# Tuning an antibody against CwlK

An arginine, flanked by a lysine and a phenylalanine, sits in a surface loop of CwlK, a peptidoglycan L-alanyl-D-glutamate endopeptidase from Bacillus subtilis. Our binder, an antibody Fv, covers this loop and a nearby tyrosine-rich patch. All structures and binding outcomes here come from computation, not experiment.

Target: EWHSQNALQDMPVPSDLHPIVKQNADALKAAAANKGIDVVITEGFRSFKEQDELYKQGRTKKGNIVTYARGGESYHNYGLAIDFALQKKDGSIIWDMEYDGNQNGKSDWLEVVEIAKTLGFEWGGDWKRFKDYPHLEMIPN

Starting design: VH: QVQLVQSGAEVKKPGASVKVSCKAFGYTPGKYLIHWVRQAPGQGLEWVGWIHYQKGKTRYAQKFQGRVTMTRDTSISTAYMELSRLRSDDTAVYYCARTDLGPVEVMESWGQGTMVTVSS VL: DIQMTQSPSSVSASVGDRVTIACQASQYIDDDLNWYQQRPGKAPQLLIYKASTLQSGVPSRFSGSGSGTDFTLTINSLQPEDFATYYCQQDYSDSFTFGGGTKLEIK

In silico complex, binder last:
Amino acid sequence: EWHSQNALQDMPVPSDLHPIVKQNADALKAAAANKGIDVVITEGFRSFKEQDELYKQGRTKKGNIVTYARGGESYHNYGLAIDFALQKKDGSIIWDMEYDGNQNGKSDWLEVVEIAKTLGFEWGGDWKRFKDYPHLEMIPN
Amino acid sequence: QVQLVQSGAEVKKPGASVKVSCKAFGYTPGKYLIHWVRQAPGQGLEWVGWIHYQKGKTRYAQKFQGRVTMTRDTSISTAYMELSRLRSDDTAVYYCARTDLGPVEVMESWGQGTMVTVSS
Amino acid sequence: DIQMTQSPSSVSASVGDRVTIACQASQYIDDDLNWYQQRPGKAPQLLIYKASTLQSGVPSRFSGSGSGTDFTLTINSLQPEDFATYYCQQDYSDSFTFGGGTKLEIK
């Protein structure tokens, strides 16, 4: 009988964003701000335990279902993914991909994605199926 | 890397059902589909369907609509395919395969196959 | 579901030969066409995706071309390990259908 080989089970459990992801998330926010775009990171690192608790929502705990991933099943649990949105000065969150707050004739959301790709992020909006437009990830080779 | 390990060979009579499992080992984060693909002896590959592992959404080949059900149990990292009202031409090796969702969505990881024999 | 038609169904060739295998889709599929190699008793292995991009580790003697409905796989200078069955498969639609296969046999 085969023994399972689970590289993520053999790795230390992280407690925060991968340092390179953190650095590039900060660079993303700074570069976007230089274009007049305020970016908020709506989801960063989430521990295995936090993910398991989130999974219970809408199943064994009250609330809407907000995730289909258990602990260890999300790149957020390994500090390799972030979710973003746009933010107004009053703190309100903008999810509208057509929003042009810096008034340059381009989608602010897509300008953020362009910067993110230059920094080495892969974007969930480029996925062929089941697009995830807030999602950015950096998966090591 | 992901390794997919399938349940053992099955022998069934016509009219019965069979349920084949596909358990994932290794690096499993991300969003992905688990496909089922069958191959009758001496014949080509035939796509049966997929399940979105995280969401549980399914898509089946038209030929199998009404006879196939794909499910998964995320607590044990396992996907299932159940085929009902079996007939002799369902005799085949049934493979599971994983497709990571992304800009390129290909079947990179395959299970070893499960022989299902339907005979009276 | 999109139907995929491969030709020929089999081909005999010698080591060193060049072989071309055709695949035709029943409707437009852009370049969403993948090629797989299957050796006897083994699961299929990805060779080419997006019509022409070689999977990592695949020798450069393999190449793919085409778009729309007509696609080809070419194997230059056949090696003994290339005698296998080859399948095209589309992922343009949500139904991931395969062609009927082309068995490449040693002459």

Binder residues are marked VH or VL, and unmarked residues belong to the target. Numbering is sequential along each chain. Each variant makes one swap in the baseline, the best design so far.

## 1. VH L101I

Problem: VH Leu101, in CDR-H3, rests against Phe130. Does L101I damage the interface?

Solution: No, predicted binding holds, and the baseline stays. Isoleucine keeps Phe130 and adds Trp127, suggesting that either hydrophobic shape fits.

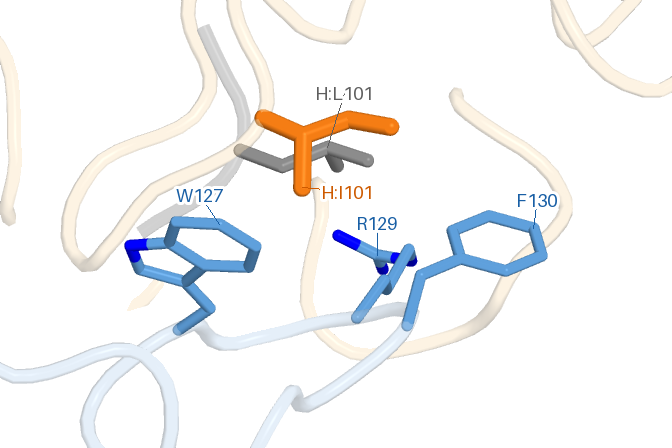
VH L101I, with the old side chain gray, the new one orange, and target Trp127, Arg129 and Phe130 blue. Each close-up shows one of several predicted models, with close polar atoms joined by dashes; the text goes by what most predictions agree on, which may be fewer bonds.

## 2. VH E105L

Problem: VH Glu105, in CDR-H3, touches Lys128 and Arg129, forming a salt bridge with the arginine and a hydrogen bond to its backbone. Would the E105L variant lose grip?

Solution: Yes, its modelled grip loosens. Leucine touches both residues but makes neither polar bond, which probably explains the loss.

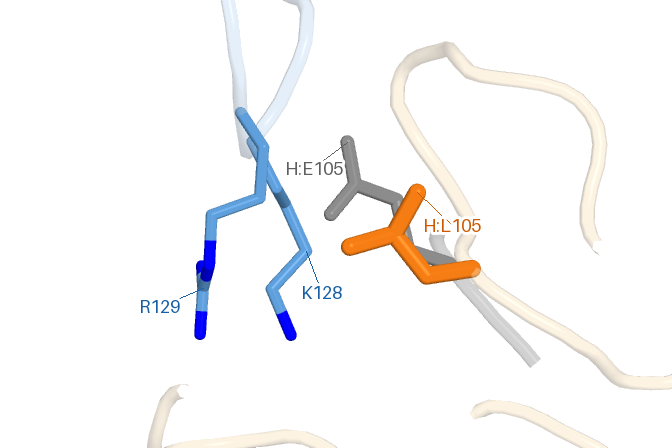
VH E105L beside target Lys128 and Arg129.

## 3. VH G30N

Problem: VH Gly30, in CDR-H1, shares a backbone hydrogen bond with Glu73. Any binding penalty from G30N?

Solution: None is predicted, and no bonus either, so glycine stays. Asparagine instead touches and hydrogen-bonds to Tyr75, apparently an even trade.

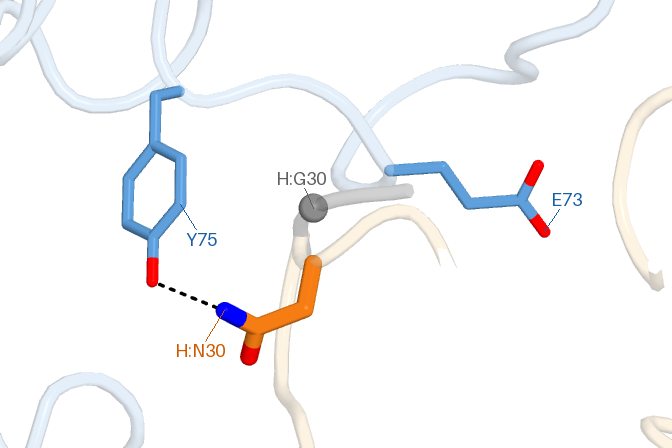
VH G30N beside target Glu73 and Tyr75.

## 4. VH K55F

Problem: VH Lys55, in CDR-H2, lies against Tyr68. Does K55F push affinity up or down?

Solution: Probably down, in the prediction. Phenylalanine reaches both Tyr68 and Phe130, but CDR-H1 loses contact at Trp127, and VH Tyr27 leaves Leu8 and Tyr75. The rigid ring may shift the fit.

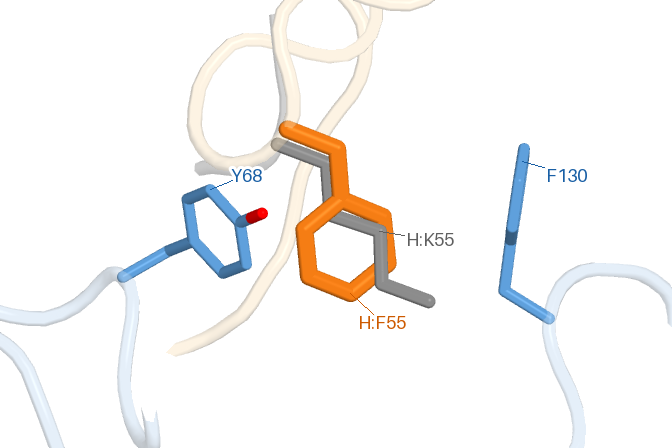
VH K55F beside target Tyr68 and Phe130.

## 5. VH K55I

Problem: VH Lys55 still lies against Tyr68. Does K55I damage the interface?

Solution: No, it is predicted to benefit binding, and this variant becomes the baseline. Isoleucine touches Tyr68 and Phe130 without disturbing other contacts, perhaps because it is more compact than phenylalanine.

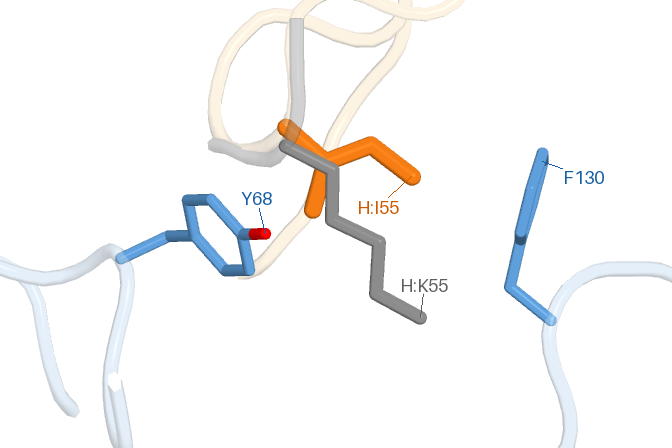
VH K55I beside target Tyr68 and Phe130.

## 6. VL F96Y

Problem: VL Phe96, in CDR-L3, presses against Arg129. Would the F96Y variant lose grip?

Solution: Yes, its grip is expected to loosen. Tyrosine keeps the contact and adds a hydrogen bond to Arg129, but VL Asp94 loses its salt bridge to that arginine. The new bond may displace a more valuable one.

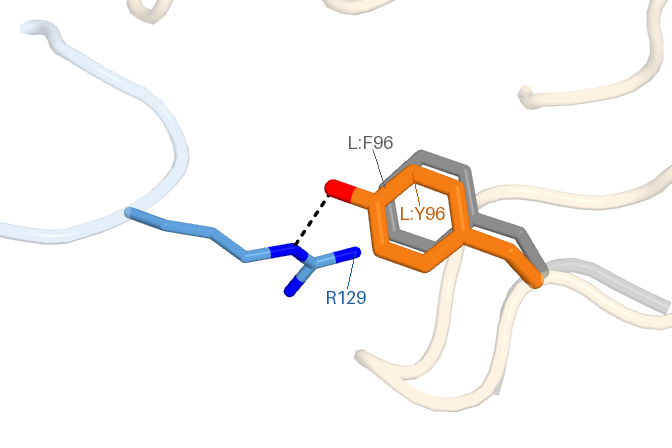
VL F96Y beside target Arg129.

## 7. VH H52L

Problem: VH His52, in CDR-H2, sits against Phe130. Any binding penalty from H52L?

Solution: Yes, a computed penalty. Leucine still meets Phe130, but VH Lys31 loses Trp127 and Asp132. A flat ring may seat this region better than a branched chain.

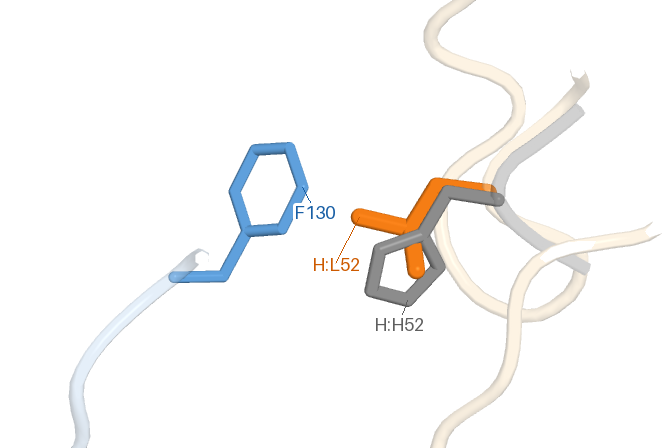
VH H52L beside target Phe130.

## 8. VH K31F

Problem: VH Lys31, in CDR-H1, touches Trp127 and forms a salt bridge with Asp132. Does K31F move affinity up or down?

Solution: Up, by prediction, and the swap joins the baseline. Phenylalanine exchanges both partners for Tyr68 and Ala69. Covering that nonpolar surface seems worth more than the salt bridge.

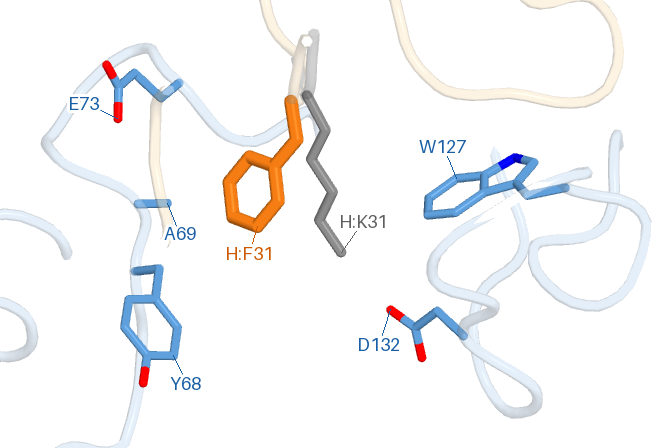
VH K31F with target Tyr68, Ala69, Trp127 and Asp132.

## 9. VH I55K

Problem: In this baseline, VH Ile55 touches only Tyr68. Does the reversal I55K damage the interface?

Solution: No, modelled binding holds, and isoleucine stays. Lysine also reaches Tyr68. Isoleucine's earlier advantage may have faded with VH Phe31 now sharing that tyrosine.

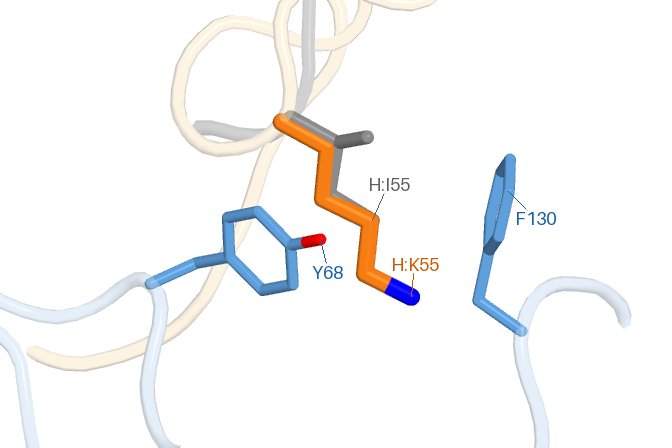
VH I55K beside target Tyr68 and Phe130.

## 10. VH I55L

Problem: VH Ile55 remains against Tyr68. Would the I55L variant lose grip?

Solution: No, its predicted grip is about the same, leaving the baseline unchanged. Leucine touches Tyr68 and Phe130. In this background, several nonaromatic side chains appear to serve equally well.

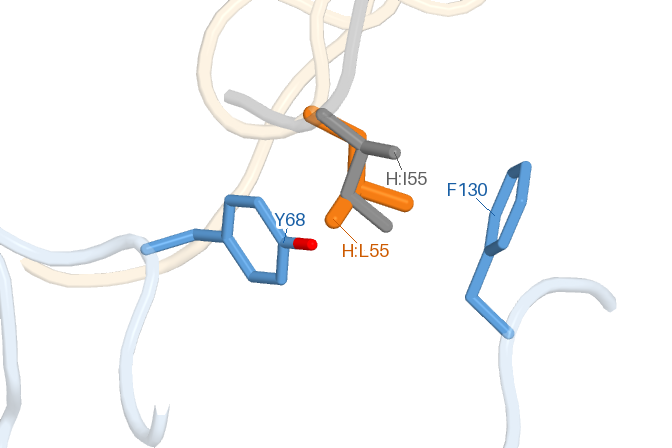
VH I55L beside target Tyr68 and Phe130.

## 11. VH P103E

Problem: VH Pro103, in CDR-H3, only grazes Asp126, Trp127 and Lys128. Any binding penalty from P103E?

Solution: None is computed, nor any bonus, so proline stays. Glutamate rests against Asp126, placing its negative charge near both that residue and Glu122. Added contact may offset the repulsion.

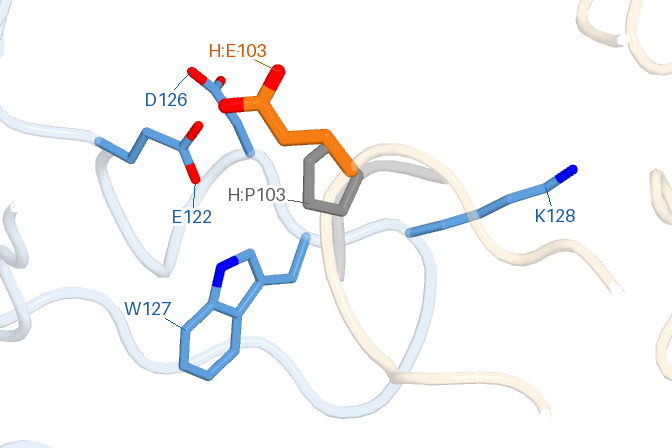
VH P103E with target Glu122, Asp126, Trp127 and Lys128.

## 12. VH E105D

Problem: VH Glu105 touches Lys128 and holds Arg129 by both charge and backbone. Does E105D push affinity up or down?

Solution: Slightly up, in the model, giving a new baseline. Aspartate keeps only the salt bridge, while VH Gln54 gains Tyr68, VH Ile55 regains Phe130 and VH Thr74 settles against Arg70. The shorter acid may let the binder sit more snugly.

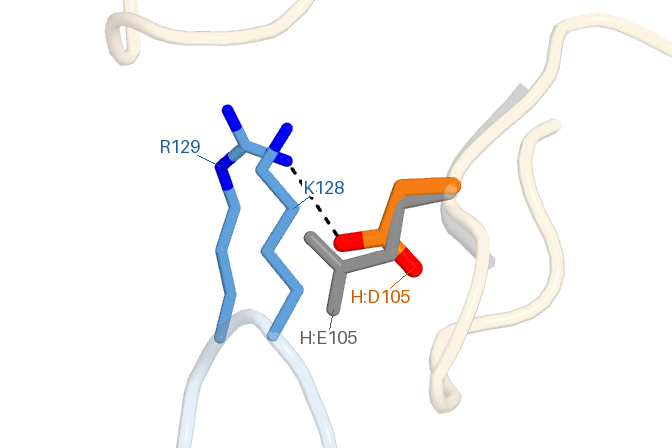
VH E105D beside target Lys128 and Arg129.

## 13. VH D105Y

Problem: VH Asp105 now pairs with Arg129. Does D105Y damage the interface?

Solution: Yes, predicted binding suffers badly. The variant cannot be placed reliably, so its contacts are unknown. As with leucine here, losing the charge is a plausible cause, and bulk may add to it.

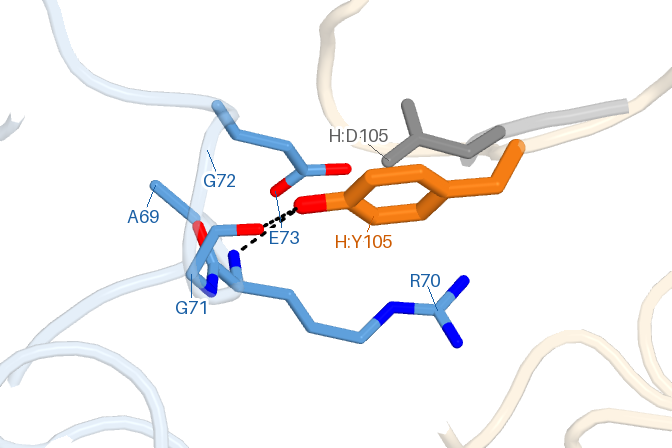
VH D105Y, with the old binder laid onto the new pose, near target Ala69 through Glu73.

## 14. VH G102V

Problem: VH Gly102, in CDR-H3, hydrogen-bonds to Lys128, backbone to backbone. Would the G102V variant lose grip?

Solution: Yes, its computed grip loosens greatly. Valine loses the bond and merely brushes Glu122, Trp127 and Lys128. Its side chain probably keeps the two backbones apart.

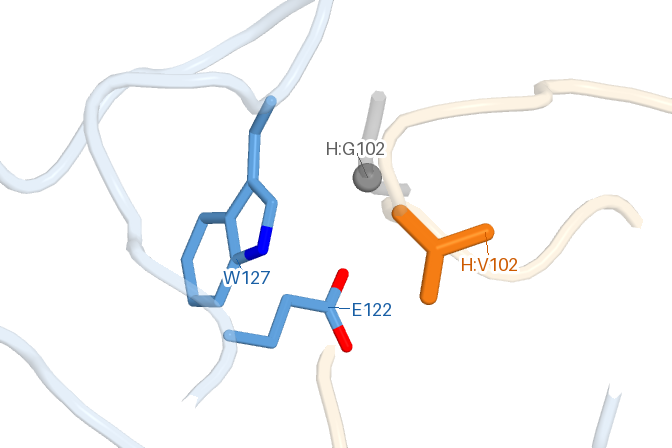
VH G102V beside target Glu122 and Trp127.

## 15. VL D32Y

Problem: VL Asp32, in CDR-L1, forms a salt bridge with Lys128. Any binding penalty from D32Y?

Solution: Neither penalty nor bonus is predicted, and aspartate stays. Tyrosine lies against Lys128, which also loses its bonds to VL Asp91. That packing, with new VH Tyr27 contacts at Gly72 and Glu73, may compensate.

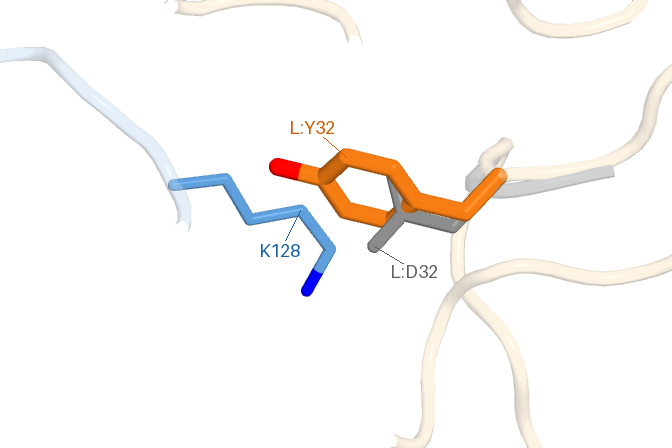
VL D32Y beside target Lys128.

## 16. VH H52G

Problem: VH His52 rests its ring on Phe130. Does H52G send affinity up or down?

Solution: Far down, by prediction. Glycine makes no lasting contact with the target. Together with the milder loss from leucine, this suggests that Phe130 needs the space filled, preferably by histidine.

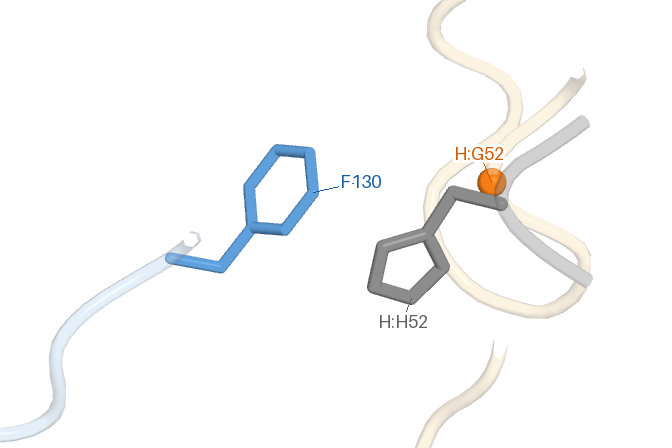
VH H52G beside target Phe130.

## 17. VL D94Y

Problem: VL Asp94, in CDR-L3, forms a salt bridge with Arg129. Does D94Y damage the interface?

Solution: Yes, binding is expected to suffer severely. No trustworthy arrangement emerges, so new contacts cannot explain why. Removing an acidic partner of Arg129 is the likely cause.

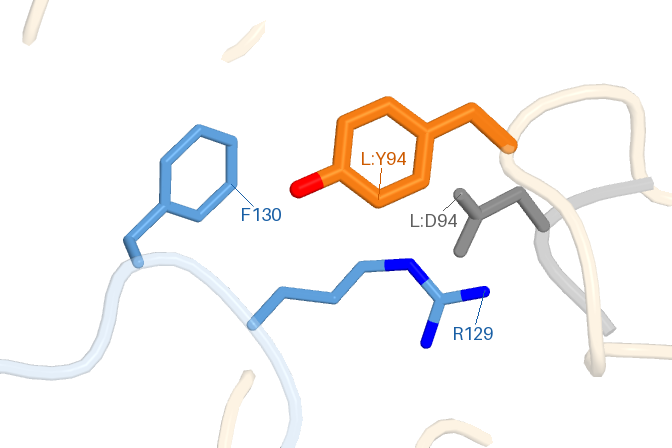
VL D94Y beside target Arg129 and Phe130.

## What CwlK asks of a binder

The best design carries VH K31F, K55I and E105D. It is predicted to bind far better than the start, with moderate confidence in the modelled interface.

Final design: VH: QVQLVQSGAEVKKPGASVKVSCKAFGYTPGFYLIHWVRQAPGQGLEWVGWIHYQIGKTRYAQKFQGRVTMTRDTSISTAYMELSRLRSDDTAVYYCARTDLGPVDVMESWGQGTMVTVSS VL: DIQMTQSPSSVSASVGDRVTIACQASQYIDDDLNWYQQRPGKAPQLLIYKASTLQSGVPSRFSGSGSGTDFTLTINSLQPEDFATYYCQQDYSDSFTFGGGTKLEIK

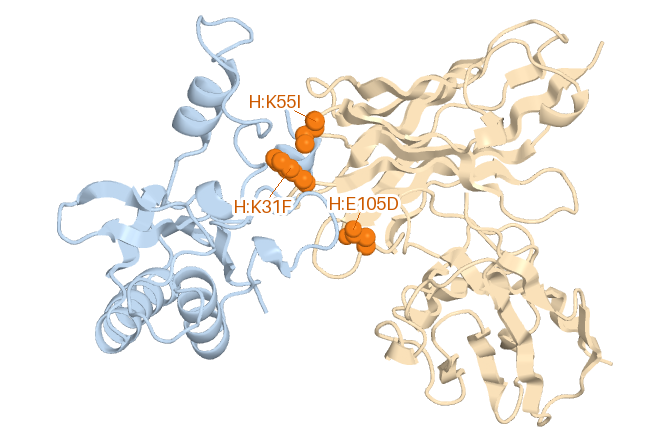
The final complex, with the target pale blue, the binder pale orange and the changed side chains as orange spheres.

The predictions favor holding Arg129 between two acids, at VL 94 and VH 105, where aspartate has a slight edge over glutamate. They also favor phenylalanine at VL 96 against that arginine, histidine at VH 52 against Phe130, and glycine at VH 102 for the backbone bond to Lys128. Near Tyr68, they prefer phenylalanine to lysine at VH 31. With that in place, VH 55 accepts isoleucine, leucine or lysine.

The swaps to avoid, by the same predictions, remove an acid from Arg129, add a hydroxyl at VL 96, put bulk at VH 102 or take the ring from VH 52. Phenylalanine at VH 55 is probably unhelpful too. Salt bridges appear unequal here: those to Lys128 and Asp132 can be traded for packing, while every variant that gives up one to Arg129 fares worse.